# Reading a nanobody interface on a DUF2283 protein

The nanobody covers a surface of strands and helix on a DUF2283 domain-containing protein from Pseudomonadaceae, where hydrophobic side chains lie among glutamates.

Target: MEIAIEHHGLRLTLEVYSEDGVDLFTFAGAESIDAPYDVREVGKLLERDAFEIERLGHEELDRVRSINRFDFEESRAA

Starting nanobody: QVQLVESGGSLVQPGGSLRLSCAASGRTSRLEAMGWFRQAPGKEREFVAAILWALGTTNYADSAKGRFTLSRDNTKNTVYLQMNSLKPDDTAVYYCAAIRGIRSTSSEENYAYWGQGTQVTVSS

Structure prediction before any mutation:
Amino acid sequence: MEIAIEHHGLRLTLEVYSEDGVDLFTFAGAESIDAPYDVREVGKLLERDAFEIERLGHEELDRVRSINRFDFEESRAA
Amino acid sequence: QVQLVESGGSLVQPGGSLRLSCAASGRTSRLEAMGWFRQAPGKEREFVAAILWALGTTNYADSAKGRFTLSRDNTKNTVYLQMNSLKPDDTAVYYCAAIRGIRSTSSEENYAYWGQGTQVTVSS
């Protein structure tokens, strides 16, 4: 399962996996929203902002999971 | 379940060079980074360098910048630490370590897997 977050003008793709009941993220790619980027700048962002990127990843994962539960429950009620 | 095996630790004279290797085996998919720490006698273990696996970018402690170069073999789960201009203060046990998940590479508590260490001694 992959999710995407936006951070400092980049769209970061994170692969989601579970290990021992914990959701974890693996960096899967980056795309510039506005302009060309240097891979070294992405590496600096991942290092500098690791905590924030991980937090945004969990927020996005929770959002996606809430939409999926809502859609599932709505389907069953029909 | 990742096993890390360091090699290359040795006795070397001041100003000398040494290359450390760390091979990862087991469930090595989804490792985010691999890095090196060192611990001198009577001191806390300290960060030396790390490399992000997907990007190949590196992060160095101030004490390592300009003297140490961390690289990886893109076809293997192996990283290399080239240490140049070695000083007596570089004497330590050097540990290889690896991270799962997106974490800062400079904090040892973020590393899930550790090797047993390799001794580097810089002495005349």
């Amino acid at each position: 399962m992959e999710i995407a977050i936006e951070h400092h003008g980049l769209r970061l793709t994170l692969e989601v996996y579970s290990e021992d009941g914990v959701d974890l993220f693996t960096f899967a790619g980056a795309e510039s929203i506005d302009a060309p980027y240097d891979v070294r700048e992405v590496g600096k962002l991942l290092e500098r902002d690791a905590f924030e990127i991980e937090r945004l990843g969990h927020e996005e994962l929770d959002r996606v999971r809430s939409i999926n539960r809502f859609d599932f429950e709505e389907s069953r009620a029909a | 379940q990742v096993q890390l095996v360091e090699s290359g630790g040795s006795l070397v004279q001041p100003g000398g060079s040494l290359r450390l290797s760390c091979a990862a085996s087991g469930r090595t998919s989804r490792l985010e980074a691999m890095g090196w720490f060192r611990q001198a006698p009577g001191k806390e273990r300290e960060f030396v360098a790390a490399i992000l696996w997907a990007l190949g970018t590196t992060n160095y402690a101030d004490s390592a910048k300009g003297r140490f170069t961390l690289s990886r073999d893109n076809t293997k789960n192996t990283v290399y630490l080239q240490m140049n201009s070695l000083k007596p203060d570089d004497t330590a046990v050097y540990y290889c370590a690896a991270i799962r998940g997106i974490r800062s590479t400079s904090s040892e508590e973020n590393y899930a897997y550790w090797g047993q260490g390799t001794q580097v001694t810089v002495s005349s």

All structures and binding outcomes here are computed, not measured. Numbering is sequential along each chain and follows no antibody scheme. Each step mutates the baseline, meaning the best binder so far.

## Step 1: R30K, T57Y, S104R

Binder R30 pairs with target E15 and rests on Y17, T57 touches target R40 and G43, and S104 hydrogen-bonds to target E47. What verdict would you give these mutations?

Prediction: Favourable; binding goes up, and this becomes the baseline. K30 keeps both partners and adds a backbone hydrogen bond to target Y17, Y57 lies against target G43 and K44, and R104 bonds to the backbone of target R48. Longer reach at 57 and 104 may help.

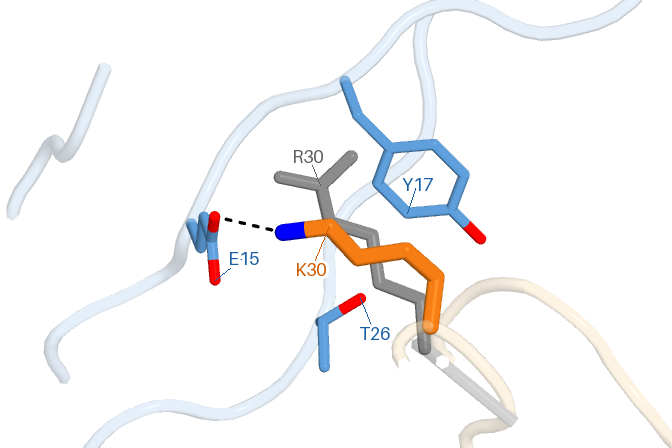
R30K beside target E15, Y17 and T26, with the old side chain gray, the new orange and the target blue. Only one of the repeated predictions is pictured each time, with dashes for its possible hydrogen bonds; a bond that most other predictions lack is treated as absent in the text.

## Step 2: A54N, G101K, S106G

Binder A54 grazes target F27, G101 target Y17, L24 and F25, and S106 target E47. Do these mutations weaken binding?

Prediction: Yes, greatly, leaving no reliable pose. Lysine may crowd the target strands.

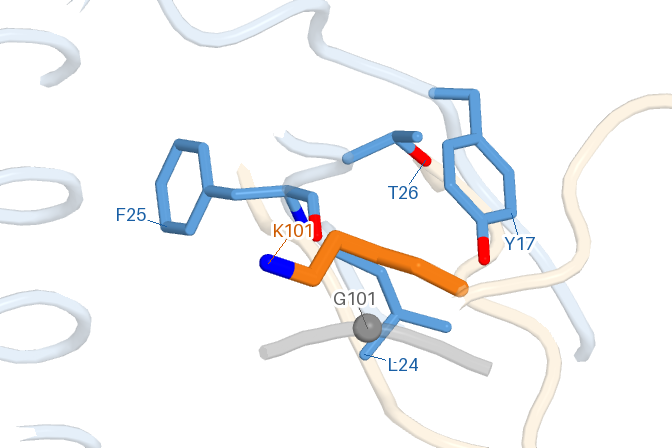
G101K, overlaid on the baseline pose, near target Y17, L24 and F25.

## Step 3: A54V, Y57Q, R104V

Binder A54 brushes target F27, Y57 covers target G43 and K44, and R104 bonds to target R48. Should you prioritize this variant?

Prediction: No; binding falls sharply. The pose is uncertain, so contacts cannot explain why.

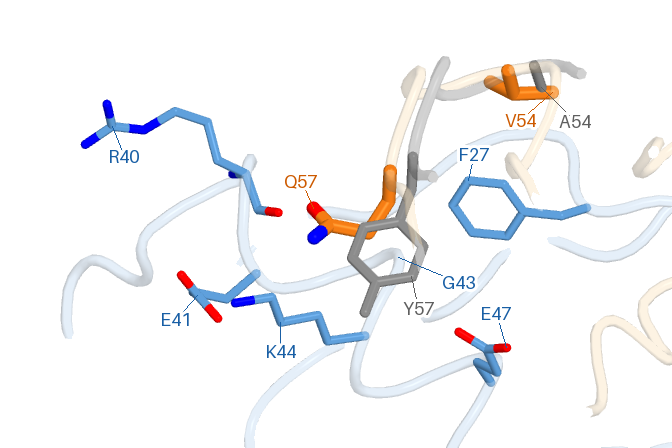
Y57Q and A54V with target F27, G43 and K44.

## Step 4: K30W, Y57S, T105N

Binder K30 holds target E15 and Y17, Y57 meets target G43 and K44, and T105 grips target E47. What is your verdict?

Prediction: Unfavourable; binding drops steeply. W30 loses the salt bridge, S57 scarcely reaches the helix, and N105 keeps only its backbone bond. The pose shifts, separating binder L52 from target L46 and binder N59 from target E47, which suggests a looser hold on the helix.

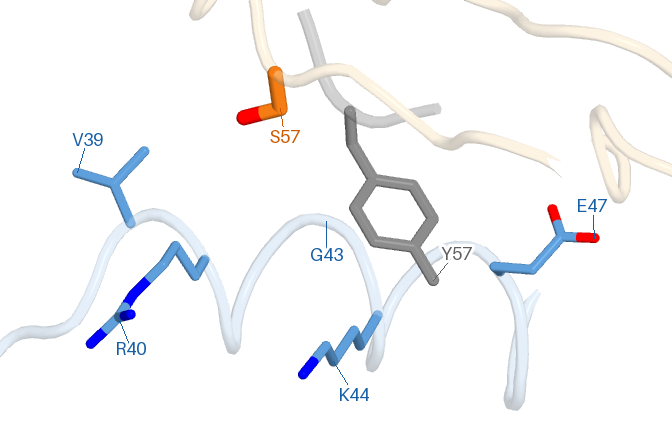
Y57S with target V39, G43 and K44.

## Step 5: E32T, N59Y, I102F

Binder E32 bonds to target F27's backbone and N59 to target E47, while I102 sits among target F25, F27, A50 and I53. Is this variant a weaker binder?

Prediction: Yes, much weaker, with no dependable pose. Phenylalanine may be too bulky for isoleucine's niche.

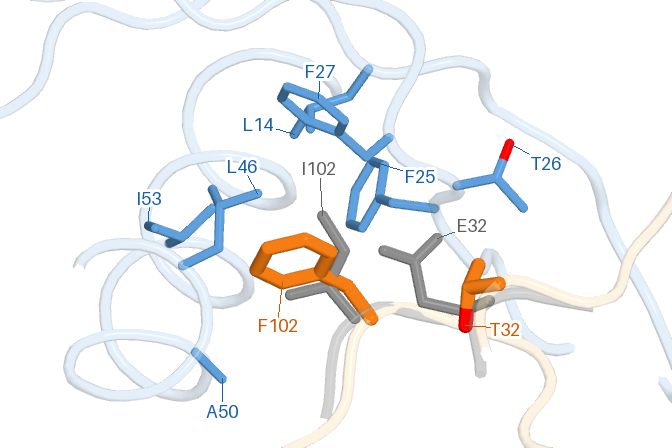
I102F and E32T with target F25, F27 and I53.

## Step 6: E32N, L52Y, T105V

Binder E32 bonds to target F27, L52 touches target L46, and T105 bonds to target E47. Does this variant deserve priority?

Prediction: Yes; binding rises, giving a new baseline. N32 bonds to the backbones of target F25 and F27. Y52 contacts target F27 and L46 and bonds to E47's backbone, while V105 retains only its backbone bond. These gains apparently outweigh the losses, including binder K30's salt bridge.

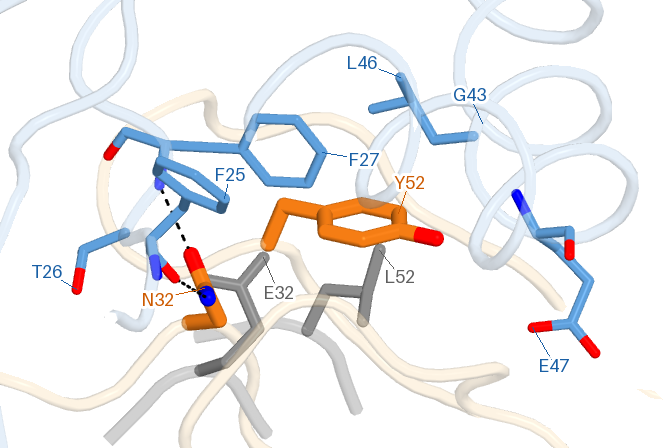
L52Y and E32N with target F25, F27, L46 and E47.

## Step 7: G101S, S106M

Binder G101 skims target Y17 and F25, and S106 hydrogen-bonds to target E47. How would you judge this pair?

Prediction: Favourable; binding increases, and both join the baseline. S101 meets target L24, and M106 lies against target E47, keeping its backbone bond. Binder K30 regains its salt bridge, though N32 loses its bond to target F25. Added packing plausibly contributes.

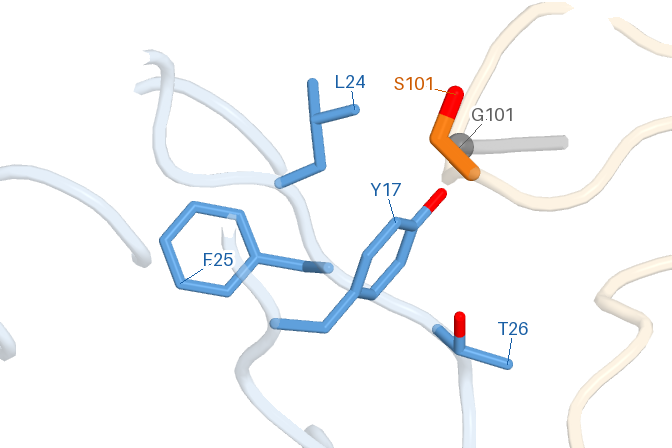
G101S with target Y17, L24 and F25.

## Step 8: K30R, Y52H, R104S

Binder K30 pairs with target E15, Y52 engages target F27, L46 and E47, and R104 spans target E47, R48 and F51. Does binding weaken?

Prediction: Yes, it weakens. R30 touches target Y17 without a salt bridge, H52 keeps its packing but loses its hydrogen bond, and S104 bonds only to target E47. Shorter reach at 52 and 104 may be responsible.

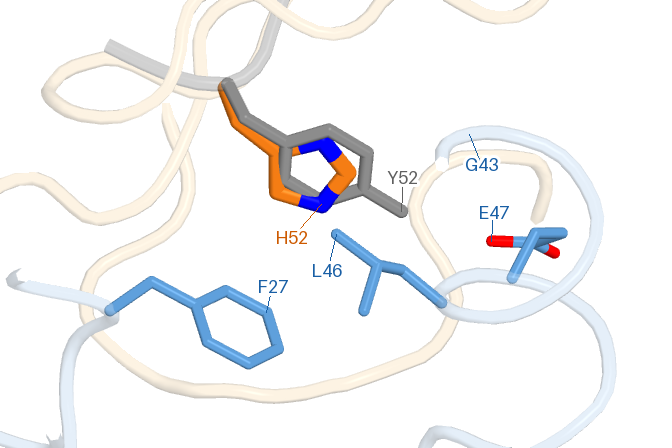
Y52H with target F27, L46 and E47.

## Step 9: Y52D, N59F, R104Q

Binder Y52 rests on target F27 and L46, N59 bonds to target G43's backbone, and R104 reaches target R48 and F51. Should you prioritize these mutations?

Prediction: No; binding falls greatly. D52 only grazes target F27, and Q104 retreats to target E47. F59 contacts target G43 and E47, but probably cannot replace the lost packing.

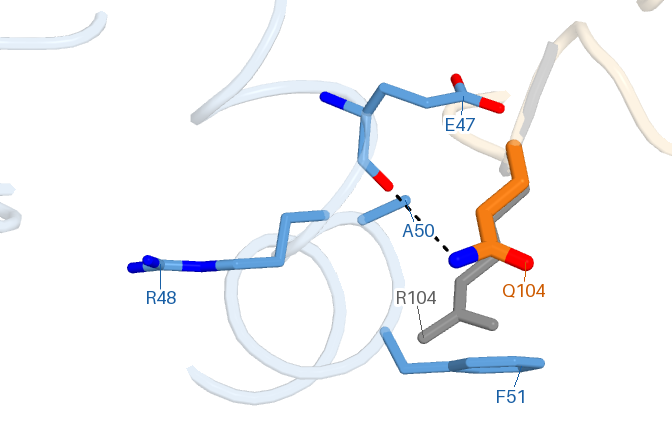
R104Q with target E47, R48 and F51.

## Step 10: L31M, R100L, I102D

Binder L31 brushes target T26, R100 pairs with target E19, and I102 nestles among target L14, F25, F27 and I53. What verdict fits?

Prediction: Strongly unfavourable for binding, with no trustworthy pose. Removing a salt bridge and placing charge among hydrophobic residues are both likely costs.

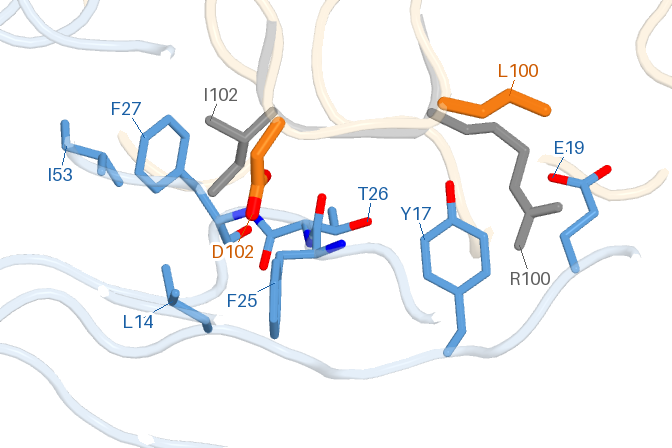
I102D and R100L, overlaid on the baseline pose, near target E19, F25 and F27.

## Step 11: K30R, N32R, L55T

Binder K30 pairs with target E15, N32 contacts target T26 and F27, and L55 covers target F27, G29 and A30. Is the resulting binder weaker?

Prediction: Yes, far weaker, and its placement is uncertain. R32 may crowd the strand, while T55 offers less hydrophobic surface.

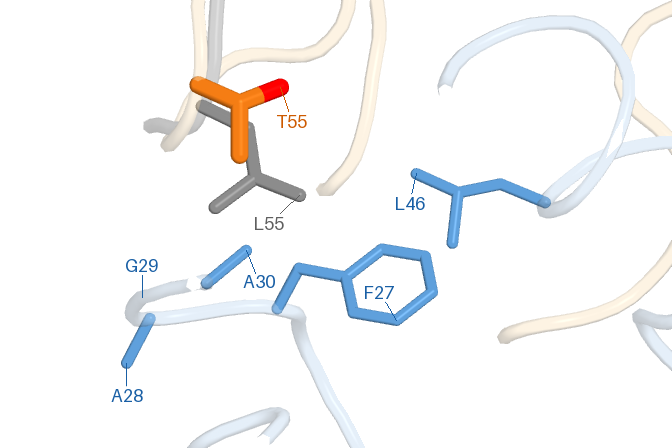
L55T, overlaid on the baseline pose, near target F27, G29 and A30.

## Step 12: N59D, M106R

Binder N59 bonds to target G43, and M106 lies on target E47. Is this pair worth prioritizing?

Prediction: No; binding falls. D59 puts negative charge near target E47, probably causing repulsion. R106 keeps only the backbone bond, and binder R104 loses its bond to target R48.

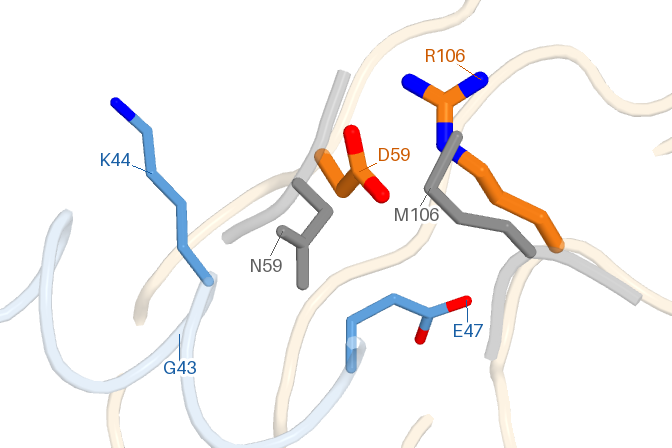
N59D and M106R with target G43, K44 and E47.

## Step 13: S101R, I102L

Binder S101 touches target L24, and I102 fills the hydrophobic patch, bonding backbone to backbone with target F25. What is your verdict?

Prediction: Neutral; binding is about level, and the baseline stays. R101 forms a salt bridge with target E54. L102 preserves the backbone bond and contacts target F25, F27, A50 and I53, so gains and losses may balance.

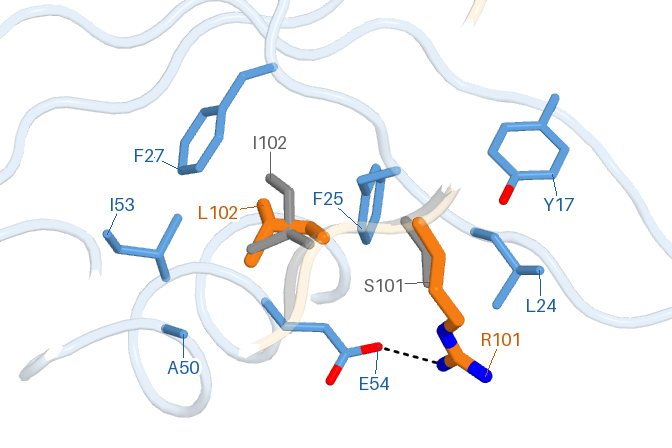
I102L and S101R with target L24, F25, I53 and E54.

## Step 14: N32S, Y52R, R100D

Binder N32 bonds to target F27, Y52 covers target F27 and L46, and R100 pairs with target E19. Do these mutations weaken binding?

Prediction: Yes, severely; no convincing pose emerges. D100 may repel target E19, and R52 brings charge to a hydrophobic surface.

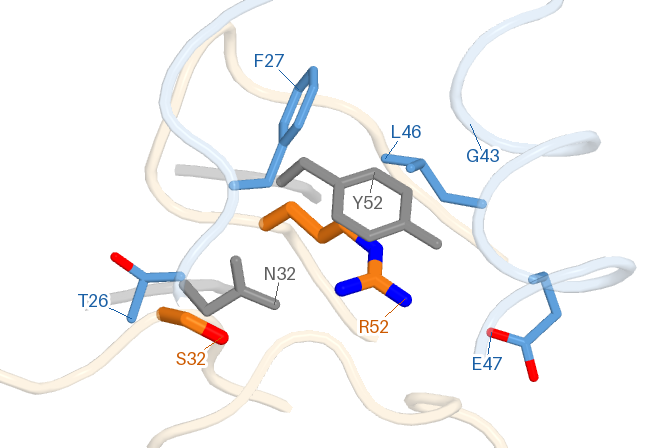
Y52R and N32S with target T26, F27 and L46.

## Step 15: Y57N, N59D

Binder Y57 now rests on target V39 and V42, and N59 bonds to target G43. Should this variant take priority?

Prediction: No; binding drops sharply. N57 makes only glancing contacts, D59 approaches like-charged target E47, and binder Y52 loses its hydrogen bond. Lost packing and repulsion probably combine.

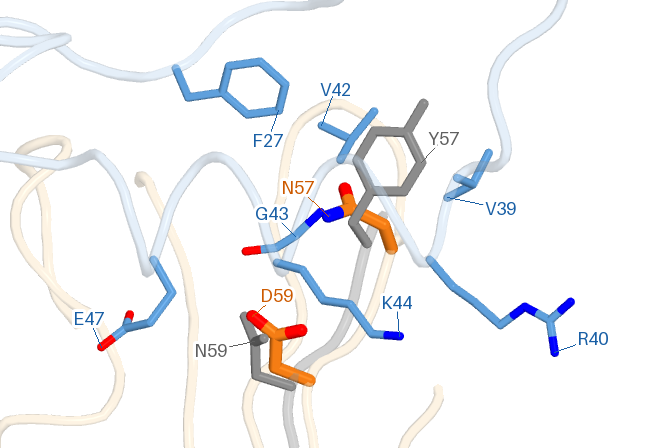
Y57N and N59D with target V39, V42, G43 and E47.

## Step 16: Y57D, N59H

Binder Y57 and N59 together cover target V39, V42 and G43. How would you rate these replacements?

Prediction: Unfavourable; binding goes far down. D57 moves to target R40 and G43, H59 finds no stable partner, and binder Y52 loses its packing with target F27 and its hydrogen bond. The rearranged CDR2 loop seems to fit less well.

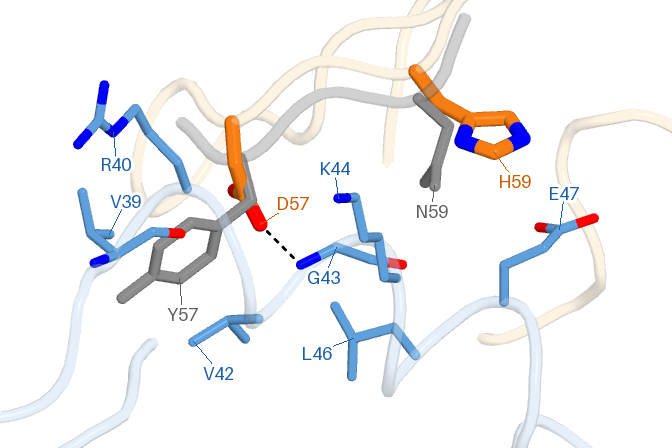
Y57D and N59H with target V39, R40, V42 and G43.

## Step 17: Y52F, I102F, R103W

Binder Y52 bonds to target E47, I102 to target F25, and R103 pairs with target E54. Is this variant a weaker binder?

Prediction: Yes, much weaker. F52 lacks the bonding hydroxyl, and W103 trades the salt bridge for packing. F102 leaves the strand for target A50, F51 and E54, suggesting that its ring fits the original niche poorly.

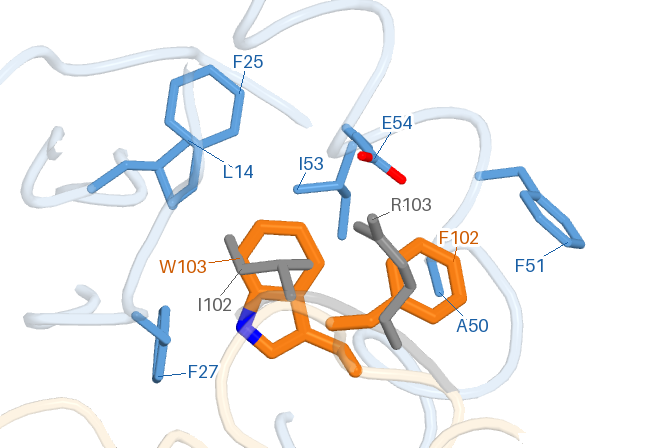
I102F and R103W with target F25, F27, F51 and E54.

## Step 18: N59D, R100V, V105N

Binder N59 bonds to target G43, R100 engages target Y17, E19 and T26, and V105's backbone bonds to target E47. Would you prioritize these mutations?

Prediction: No; binding falls steeply, with no reliable pose. Adding an acid and removing an arginine probably suit this glutamate-rich surface poorly.

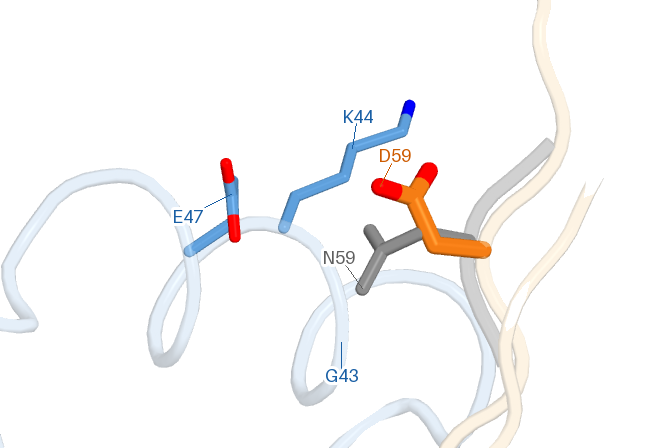
N59D, overlaid on the baseline pose, near target G43, K44 and E47.

## The resulting design

The best design comes from step 7 and carries R30K, E32N, L52Y, T57Y, G101S, S104R, T105V and S106M. Its interface is confidently modelled, and its predicted binding is far better than the starting nanobody's.

Final nanobody: QVQLVESGGSLVQPGGSLRLSCAASGRTSKLNAMGWFRQAPGKEREFVAAIYWALGYTNYADSAKGRFTLSRDNTKNTVYLQMNSLKPDDTAVYYCAAIRSIRRVMSEENYAYWGQGTQVTVSS

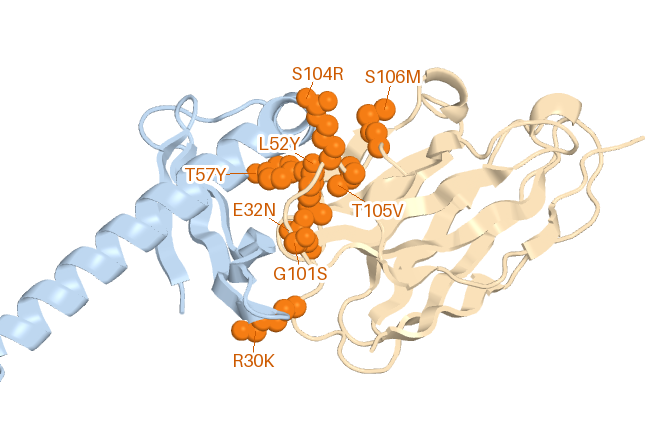
The whole complex, with the target pale blue, the binder pale orange and side chains that differ from the start as orange spheres.

## What this target wants

Because mutations come in groups, preferences at single positions are inferences. At the centre, the predictions favour isoleucine or leucine at binder 102, packed against target F25, F27 and I53 and backbone-bonded to F25. Around it, they favour binder Y52, L55 and Y57 for hydrophobic packing, with neutral N32 and N59 bonding to the target backbone.

Binder K30, R100 and R103 supply positive partners for target E15, E19 and E54. Binder R104 reaches along the helix, while the backbone at 105 and 106 holds target E47.

The predictions argue against acids at binder 52, 59, 100 or 102, phenylalanine at 102, and replacing the ring at 57 with a smaller polar side chain.